Client: How does a binder grip a site that mixes aromatic rings, which favour nonpolar partners, with loops whose exposed backbone calls for hydrogen bonds? My target is a plant peptidylprolyl isomerase, and my binder is a nanobody.

Target: MGVEKQVIRPGNGPQPRPGQKVTVHCTGYGKNGDLSQKFWSTKDPGQQPFEFTIGKGSVIKGWDEGVLGMQLGEVARLRCSPDYAYGPSGFPAWGIQPNSVLDFEIEVLSAK

Starting nanobody: EVQLVESGGGLVQAGGSLRLSCVASGIELEEHAMAWYRQPPGNERDWVATIFGNDIFYADSVKGRFTVSRDNAKNTLYLQMNSLEPEDTATYYCWDVARQIWGQGTLVTVSS

The predicted pose of the binder on its target:
Amino acid sequence: MGVEKQVIRPGNGPQPRPGQKVTVHCTGYGKNGDLSQKFWSTKDPGQQPFEFTIGKGSVIKGWDEGVLGMQLGEVARLRCSPDYAYGPSGFPAWGIQPNSVLDFEIEVLSAK
Amino acid sequence: EVQLVESGGGLVQAGGSLRLSCVASGIELEEHAMAWYRQPPGNERDWVATIFGNDIFYADSVKGRFTVSRDNAKNTLYLQMNSLEPEDTATYYCWDVARQIWGQGTLVTVSS
């Protein structure tokens, strides 16, 4: 429940601290209730790495809590329960249905 | 605590325009994914548009007529509505995606 992490590539830097600006690459899966279907990626044409202030509730809970446990340079797959993702509203722009479980493959690029 | 306050609704004739505002407090709007939803009389809330980072997404029914913008200095989200039609009649709500918080809504009535 919540967010579960599977490390793909370990990092070698510190974990981010709450209040830092964290920059990540991210690919999201779970379009139309299917965890094999991508709905968005920072690596898609016209996209760029995503920056957010961690630990401030500016992003979904799965990111806020999951990325806090990741080191700089780490790549991990985060599986987020609906209440740690977009909940009952979903995210219609990306085809994310209400109460969807989502996977995010995240690479932590920097924290400052 | 986070509050979202919509304004700018009113009565307008078909073909007309309105600009809605959503003033946020307790968050920095630029760091949050935000959305506009609307609830027609007697119906459920329908997604209208979402702004996430530099990307803006629109429901098919409003593409080319509605424009989302953000003024970070005023911590305000806007919805510019042009070429209004009677089916656009609804209460319009601002939504903070990460915090899952609604504003109070502002009523738009489009007369023929």
């Amino acid at each position: 429940m919540g967010v579960e992490k599977q490390v793909i590539r370990p990092g070698n830097g510190p974990q981010p601290r709450p209040g830092q600006k964290v920059t990540v690459h991210c690919t999201g899966y779970g379009k139309n209730g299917d965890l094999s279907q991508k709905f968005w990626s920072t690596k898609d044409p016209g996209q760029q790495p995503f920056e957010f202030t961690i630990g401030k509730g500016s992003v979904i809970k799965g990111w806020d809590e999951g990325v806090l446990g990741m080191q700089l340079g780490e790549v991990a797959r985060l599986r987020c329960s609906p209440d740690y993702a977009y909940g009952p509203s979903g995210f219609p722009a990306w085809g994310i249905q209400p109460n969807s479980v989502l996977d995010f493959e995240i690479e932590v690029l920097s924290a400052k | 605590e986070v509050q979202l306050v919509e304004s700018g609704g009113g009565l307008v004739q078909a073909g007309g325009s309105l600009r809605l505002s959503c003033v946020a407090s307790g968050i920095e709007l630029e760091e949050h994914a935000m959305a506009w939803y609307r609830q027609p009389p007697g119906n459920e809330r329908d997604w209208v548009a979402t702004i996430f980072g530099n990307d803006i997404f629109y429901a098919d029914s409003v593409k080319g007529r509605f424009t989302v913008s953000r003024d970070n200095a005023k911590n305000t989200l806007y919805l510019q509505m042009n070429s209004l039609e009677p089916e656009d009649t609804a209460t319009y709500y601002c939504w903070d995606v990460a915090r899952q918080i609604w504003g109070q809504g502002t009523l738009v009535t489009v007369s023929s």

Consultant: It has to match both shape and chemistry, patch by patch. The structures and binding effects here are all computed, and would take experiments to confirm. Numbering runs sequentially along each chain, not by an antibody scheme.

Client: The first round puts aspartate in place of Ala98, a CDR3 residue resting against target Ser58 and Val59. Is the variant a stronger binder than the starting design?

Consultant: No, it is predicted to be far weaker, with no reliable bound arrangement. A charged group probably pays too much to shed its water where a methyl group fits.

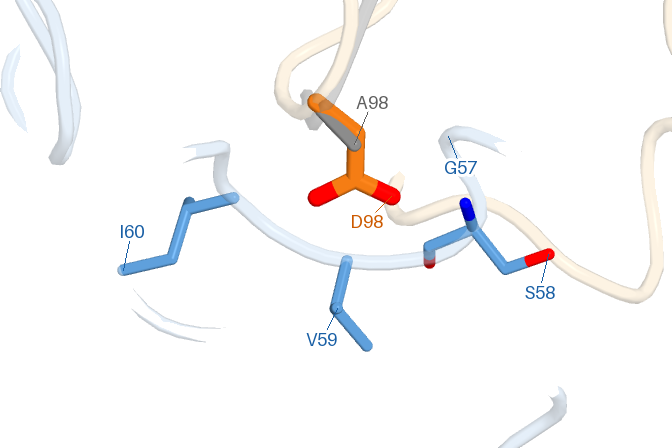
Aspartate (orange) in place of binder Ala98 (gray), with target Ser58, Val59 and their neighbours in blue. Here and below, any dashes link polar atoms that lie close in one sampled model; the discussion ignores those that don't recur across predictions.

Client: Evaluate proline in place of Glu31 in CDR1, which forms a salt bridge with target Lys21 and a hydrogen bond to Thr53. Better, worse or equivalent?

Consultant: A worse binder, by prediction. Proline makes no lasting contact, although binder Phe52 picks up one with target Phe91. Losing both polar interactions is the likely cost.

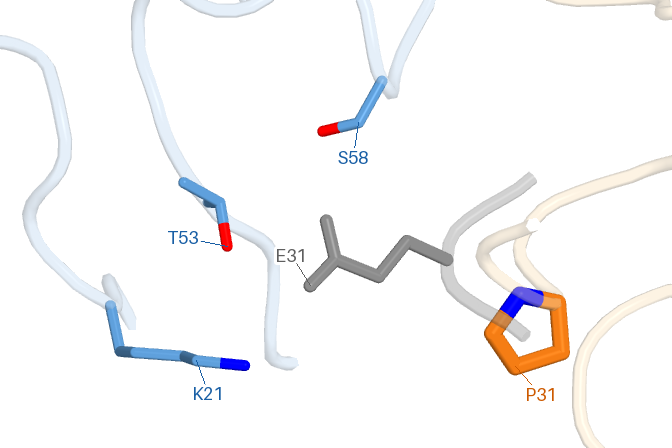
Proline in place of binder Glu31, near target Lys21, Thr53 and Ser58.

Client: Phe57 in CDR2 lies against target Ala93. Would valine in its place raise or lower binding?

Consultant: Lower it sharply, the predictions say. The nanobody finds no settled position, perhaps because a short, branched side chain cannot reach the loop that the ring covers.

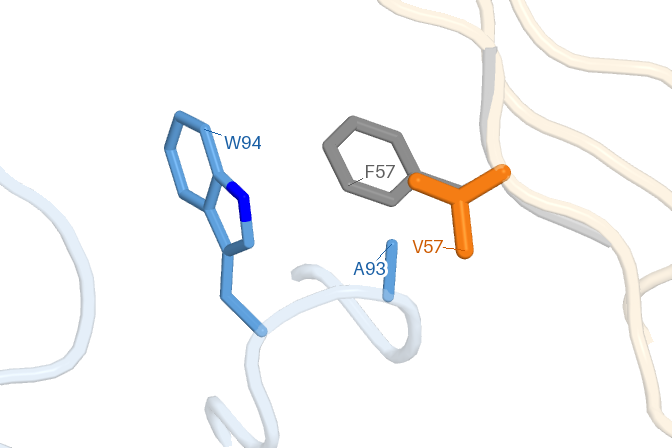
Valine in place of binder Phe57, overlaid on the earlier pose beside target Ala93 and Trp94.

Client: Arg99 in CDR3 hydrogen-bonds to the backbone of target Lys56 and Gly57, and leans on that glycine. Is complex formation favoured or disfavoured by alanine in its place?

Consultant: Strongly disfavoured in the model, and no dependable pose emerges. Alanine's side chain has neither the reach nor a hydrogen-bond donor, so the hold on that loop is presumably lost.

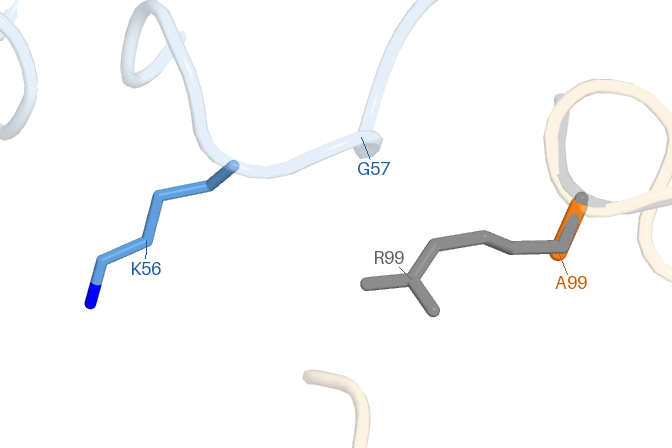
Alanine in place of binder Arg99, overlaid on the earlier pose beside target Lys56 and Gly57.

Client: Phe52 in CDR2 nestles among target Trp40, Phe50 and Trp94. Would you expect methionine in its place to destabilise the complex?

Consultant: Yes, severe destabilisation is predicted, leaving the binding geometry uncertain. Methionine is hydrophobic too, but a flexible chain is probably a poor substitute for a flat ring in this aromatic pocket.

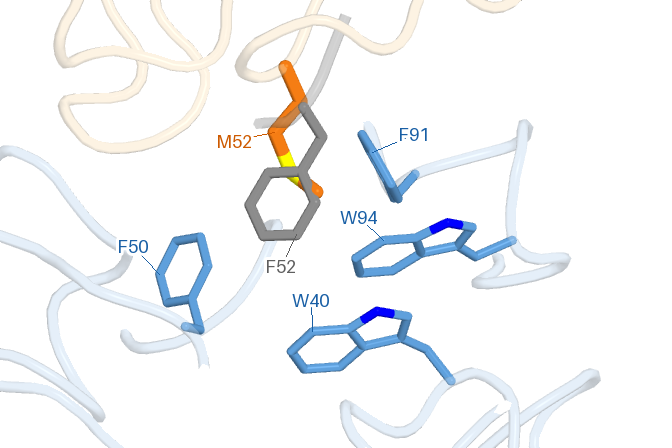
Methionine in place of binder Phe52, among target Trp40, Phe50, Phe91 and Trp94.

Client: Is the binder improved by tryptophan in place of Thr50, a CDR2 residue touching target Phe91?

Consultant: It appears not; computed binding worsens greatly, with no convincing placement. An aromatic neighbour does not guarantee room for another ring, and tryptophan may simply be too bulky.

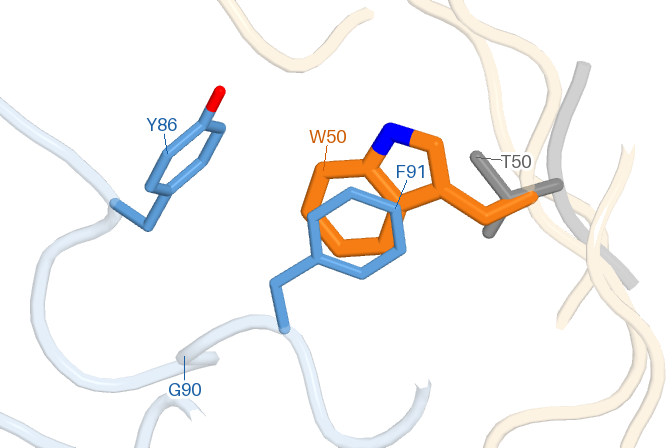
Tryptophan in place of binder Thr50, near target Tyr86, Gly90 and Phe91.

Client: The next round has glycine in place of Asp55 in CDR2, which hydrogen-bonds to target Gln47. Is that a stronger binder?

Consultant: No, it is predicted to be weaker, and its pose is unresolved. Glycine removes the bonding side chain and may also loosen CDR2.

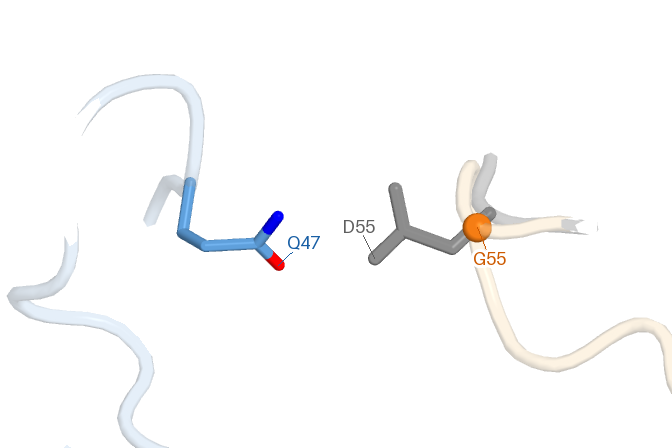
Glycine in place of binder Asp55, near target Gln47.

Client: Back to binder Phe52, between target Trp40, Phe50 and Trp94. How would you rate proline in its place?

Consultant: As a far worse binder in the predictions, without a trustworthy pose. Proline likely leaves the pocket unfilled and may distort the binder's backbone. The starting nanobody remains the best design so far.

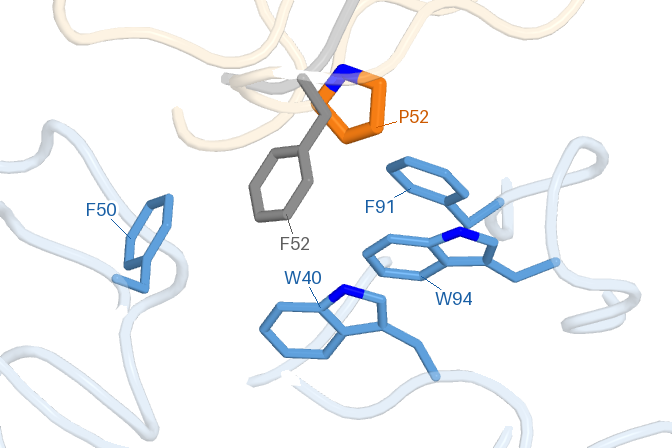
Proline in place of binder Phe52, overlaid on the earlier pose among target Trp40, Phe50, Phe91 and Trp94.

Client: Would lysine in place of binder Arg99, the partner of the target backbone at Lys56 and Gly57, raise or lower binding?

Consultant: Raise it, according to the model, so Lys99 is carried forward. It keeps the bond to target Lys56 and still lies against Gly57, though the bond to that glycine goes. The contacts alone don't explain the gain; a slimmer cation may fit more easily.

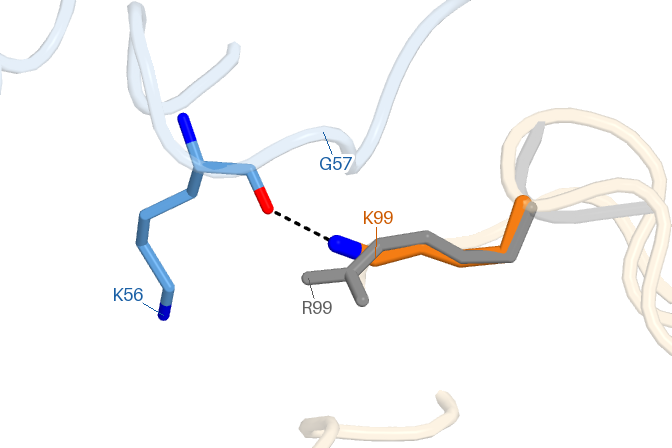
Lysine in place of binder Arg99, beside target Lys56 and Gly57.

Client: In that design, binder Phe57 touches target Ala93 and Trp94. Does tyrosine in its place favour or disfavour complex formation?

Consultant: It is predicted to favour it, and Tyr57 is kept. The ring retains both contacts and gains a hydrogen bond to target Trp94. The added hydroxyl probably supplies a polar anchor without sacrificing packing.

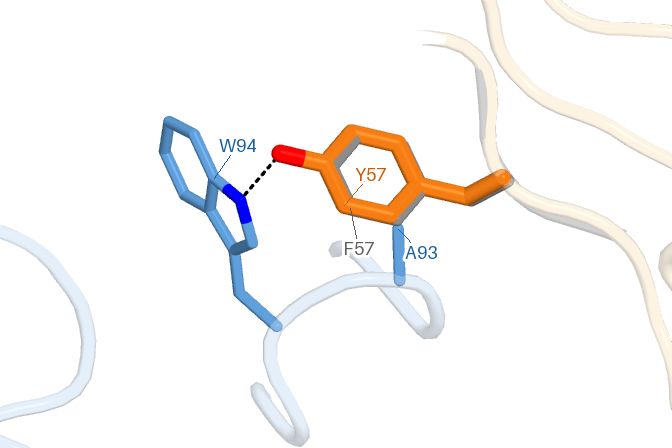
Tyrosine in place of binder Phe57, beside target Ala93 and Trp94.

Client: Binder Glu31 now forms its salt bridge with target Lys56. Would you expect lysine in place of Glu31 to destabilise the complex?

Consultant: Yes, the modelled complex is much less stable, with no well-defined arrangement. Reversing the charge removes the salt bridge and probably brings repulsion from target Lys21 and Lys56.

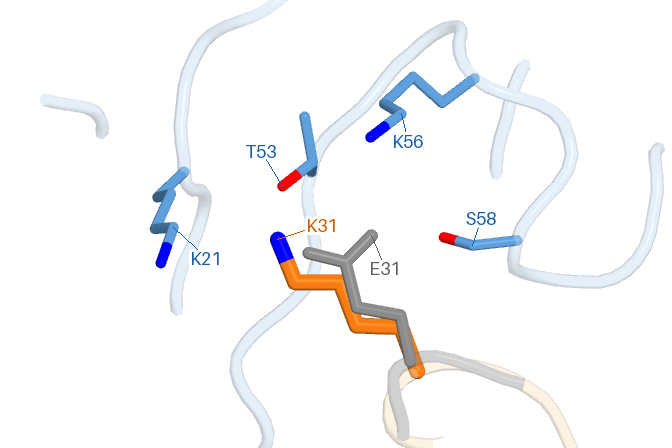
Lysine in place of binder Glu31, overlaid on the earlier pose near target Lys21, Thr53 and Lys56.

Client: Gln100 in CDR3 hydrogen-bonds to the backbone of target Tyr86. Is the binder improved by arginine in its place?

Consultant: It appears so; predicted binding rises, and Arg100 joins the best design so far. It bonds instead to the backbone of target Pro82, Asp83 and Ala85, in a short helix. Its long side chain ends in several hydrogen-bond donors, which likely suits a cluster of carbonyl oxygens.

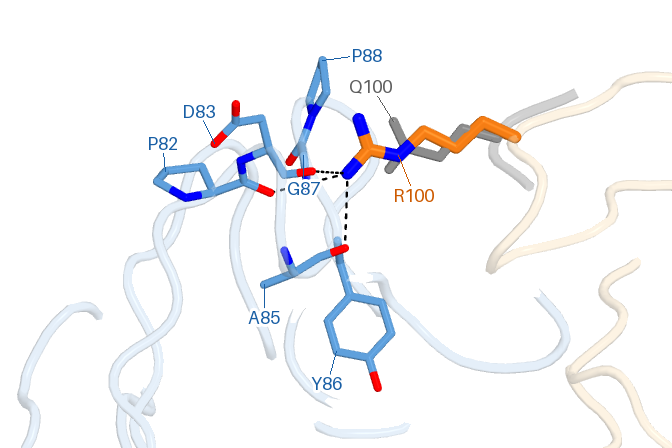
Arginine in place of binder Gln100, near target Pro82, Asp83, Ala85 and Tyr86.

Client: Ala33 in CDR1 only grazes target Phe91. Does threonine in its place make a stronger binder than the best design so far?

Consultant: Yes, stronger by prediction, and the replacement stays. Thr33 sits against target Phe91, while binder Phe52 regains contact with target Trp40. The modest extra bulk seems to fill a gap.

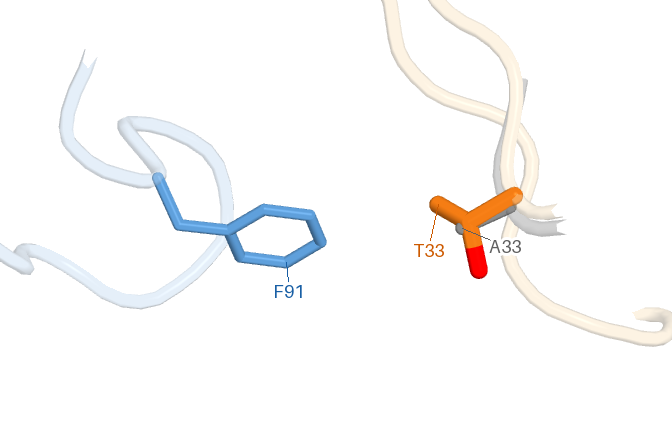
Threonine in place of binder Ala33, beside target Phe91.

Client: By this round, binder Asp55 hardly reaches target Gln47. Is asparagine in its place better, worse or equivalent?

Consultant: About equivalent in computed binding, so Asp55 stays. Asparagine does hydrogen-bond to target Gln47, but that may merely replace a bond to water. The negative charge seems dispensable here.

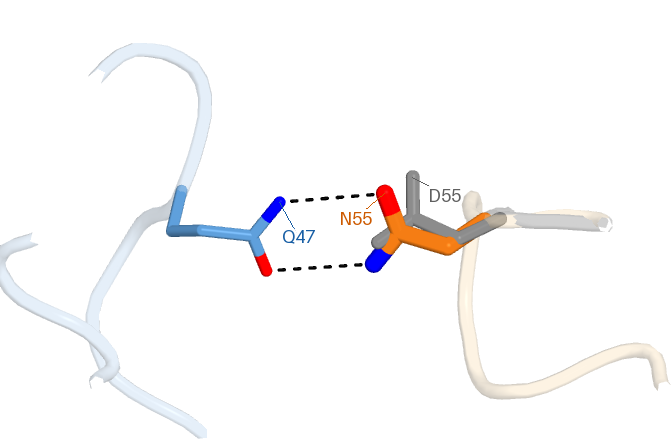
Asparagine in place of binder Asp55, near target Gln47.

Client: Would tryptophan in place of binder Phe52, still against target Trp40, Phe50 and Trp94, raise or lower binding?

Consultant: It is expected to lower it a great deal. Tryptophan keeps those partners and also reaches target Trp63, so lost contacts are not the explanation. The larger ring may strain the fit of the surrounding interface.

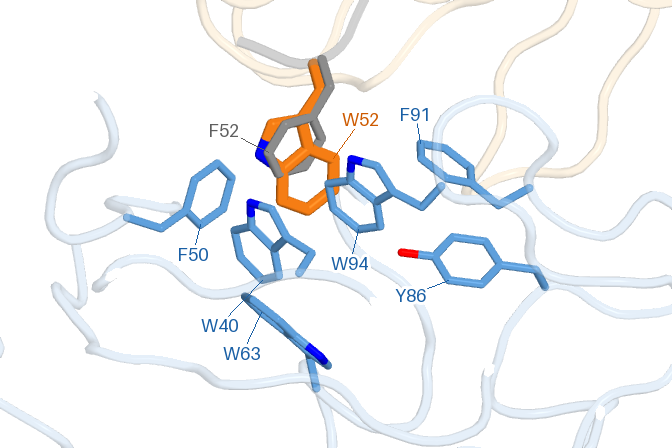
Tryptophan in place of binder Phe52, among target Trp40, Phe50, Trp63 and Trp94.

Client: Binder Tyr57 covers target Ala93 and Trp94 and hydrogen-bonds to the latter. Is complex formation favoured by valine in its place?

Consultant: It is heavily disfavoured in the predictions, with no clear docking position. Both ring and hydroxyl are gone, and as in the earlier round with valine here, the side chain is probably too short.

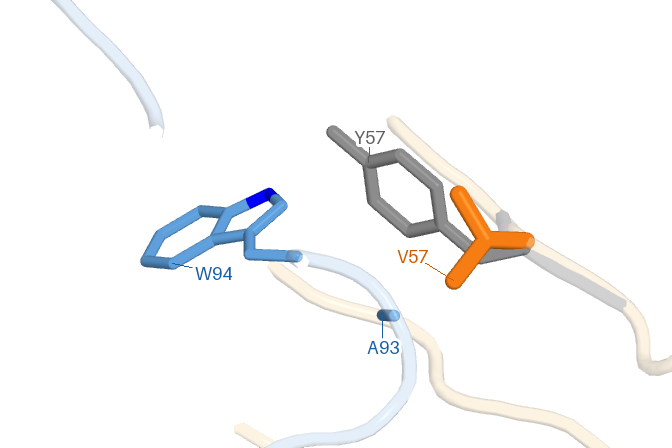
Valine in place of binder Tyr57, overlaid on the earlier pose beside target Ala93 and Trp94.

Client: Binder Lys99 bonds to the backbone of target Lys56 and rests on Gly57. Would tyrosine in its place destabilise the complex?

Consultant: Yes, the complex is predicted to be less stable. Tyrosine makes the same contacts, so they don't account for the drop. This loop may prefer a flexible, positively charged partner.

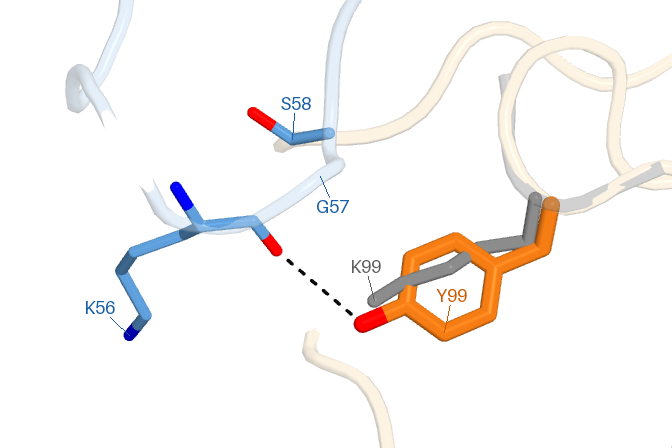
Tyrosine in place of binder Lys99, beside target Lys56, Gly57 and Ser58.

Client: Is the binder improved by aspartate in place of Val97, a CDR3 residue tucked against target Tyr86 and Phe91?

Consultant: It appears not; modelled binding becomes far worse, and no credible pose remains. Burying a carboxylate against those rings probably costs both hydration and hydrophobic packing.

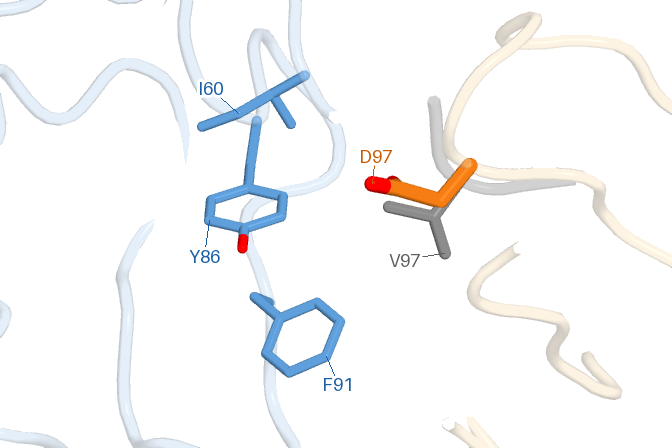
Aspartate in place of binder Val97, overlaid on the earlier pose near target Ile60, Tyr86 and Phe91.

Client: Which design comes out best overall?

Consultant: The one with threonine in place of Ala33, tyrosine in place of Phe57, lysine in place of Arg99 and arginine in place of Gln100. It is predicted to bind far better than the starting nanobody, and its interface is modelled with confidence.

Its sequence: EVQLVESGGGLVQAGGSLRLSCVASGIELEEHTMAWYRQPPGNERDWVATIFGNDIYYADSVKGRFTVSRDNAKNTLYLQMNSLEPEDTATYYCWDVAKRIWGQGTLVTVSS

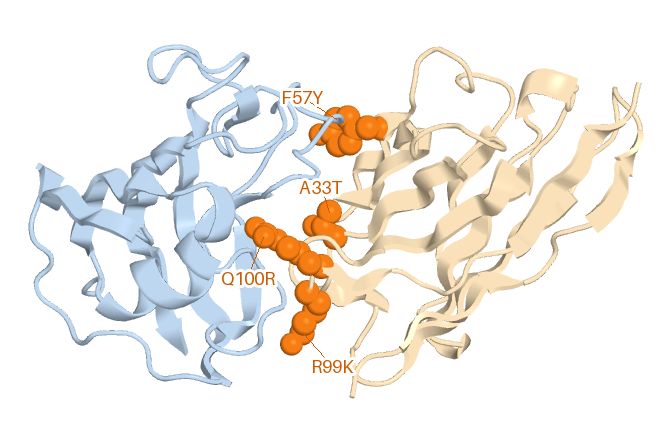
The whole final complex, with the target pale blue, the binder pale orange and the side chains that differ from the start as orange spheres.

Client: So what does this target want from a binder?

Consultant: The predictions favour a closely fitted, uncharged core. That means phenylalanine at binder position 52 for target Trp40, Phe50 and Trp94, and tyrosine at 57 for target Ala93 and Trp94. Compact binder residues Thr33, Thr50 and Val97 surround target Phe91, and binder Ala98 suits target Ser58 and Val59. Binder His32, Trp47 and Trp95 add packing, though no replacement tests them.

Around that core, the predictions favour glutamate at binder position 31 near the target's lysines, with lysine at 99 and arginine at 100 bonding to target backbone. Binder position 55 accepts aspartate or asparagine.

In the binder, they argue against aspartate at 97 or 98, lysine or proline at 31, tryptophan at 50, glycine at 55, valine at 57, and alanine or tyrosine at 99. At 52, smaller and larger side chains alike fare badly, which suggests that fit matters more than extra contact.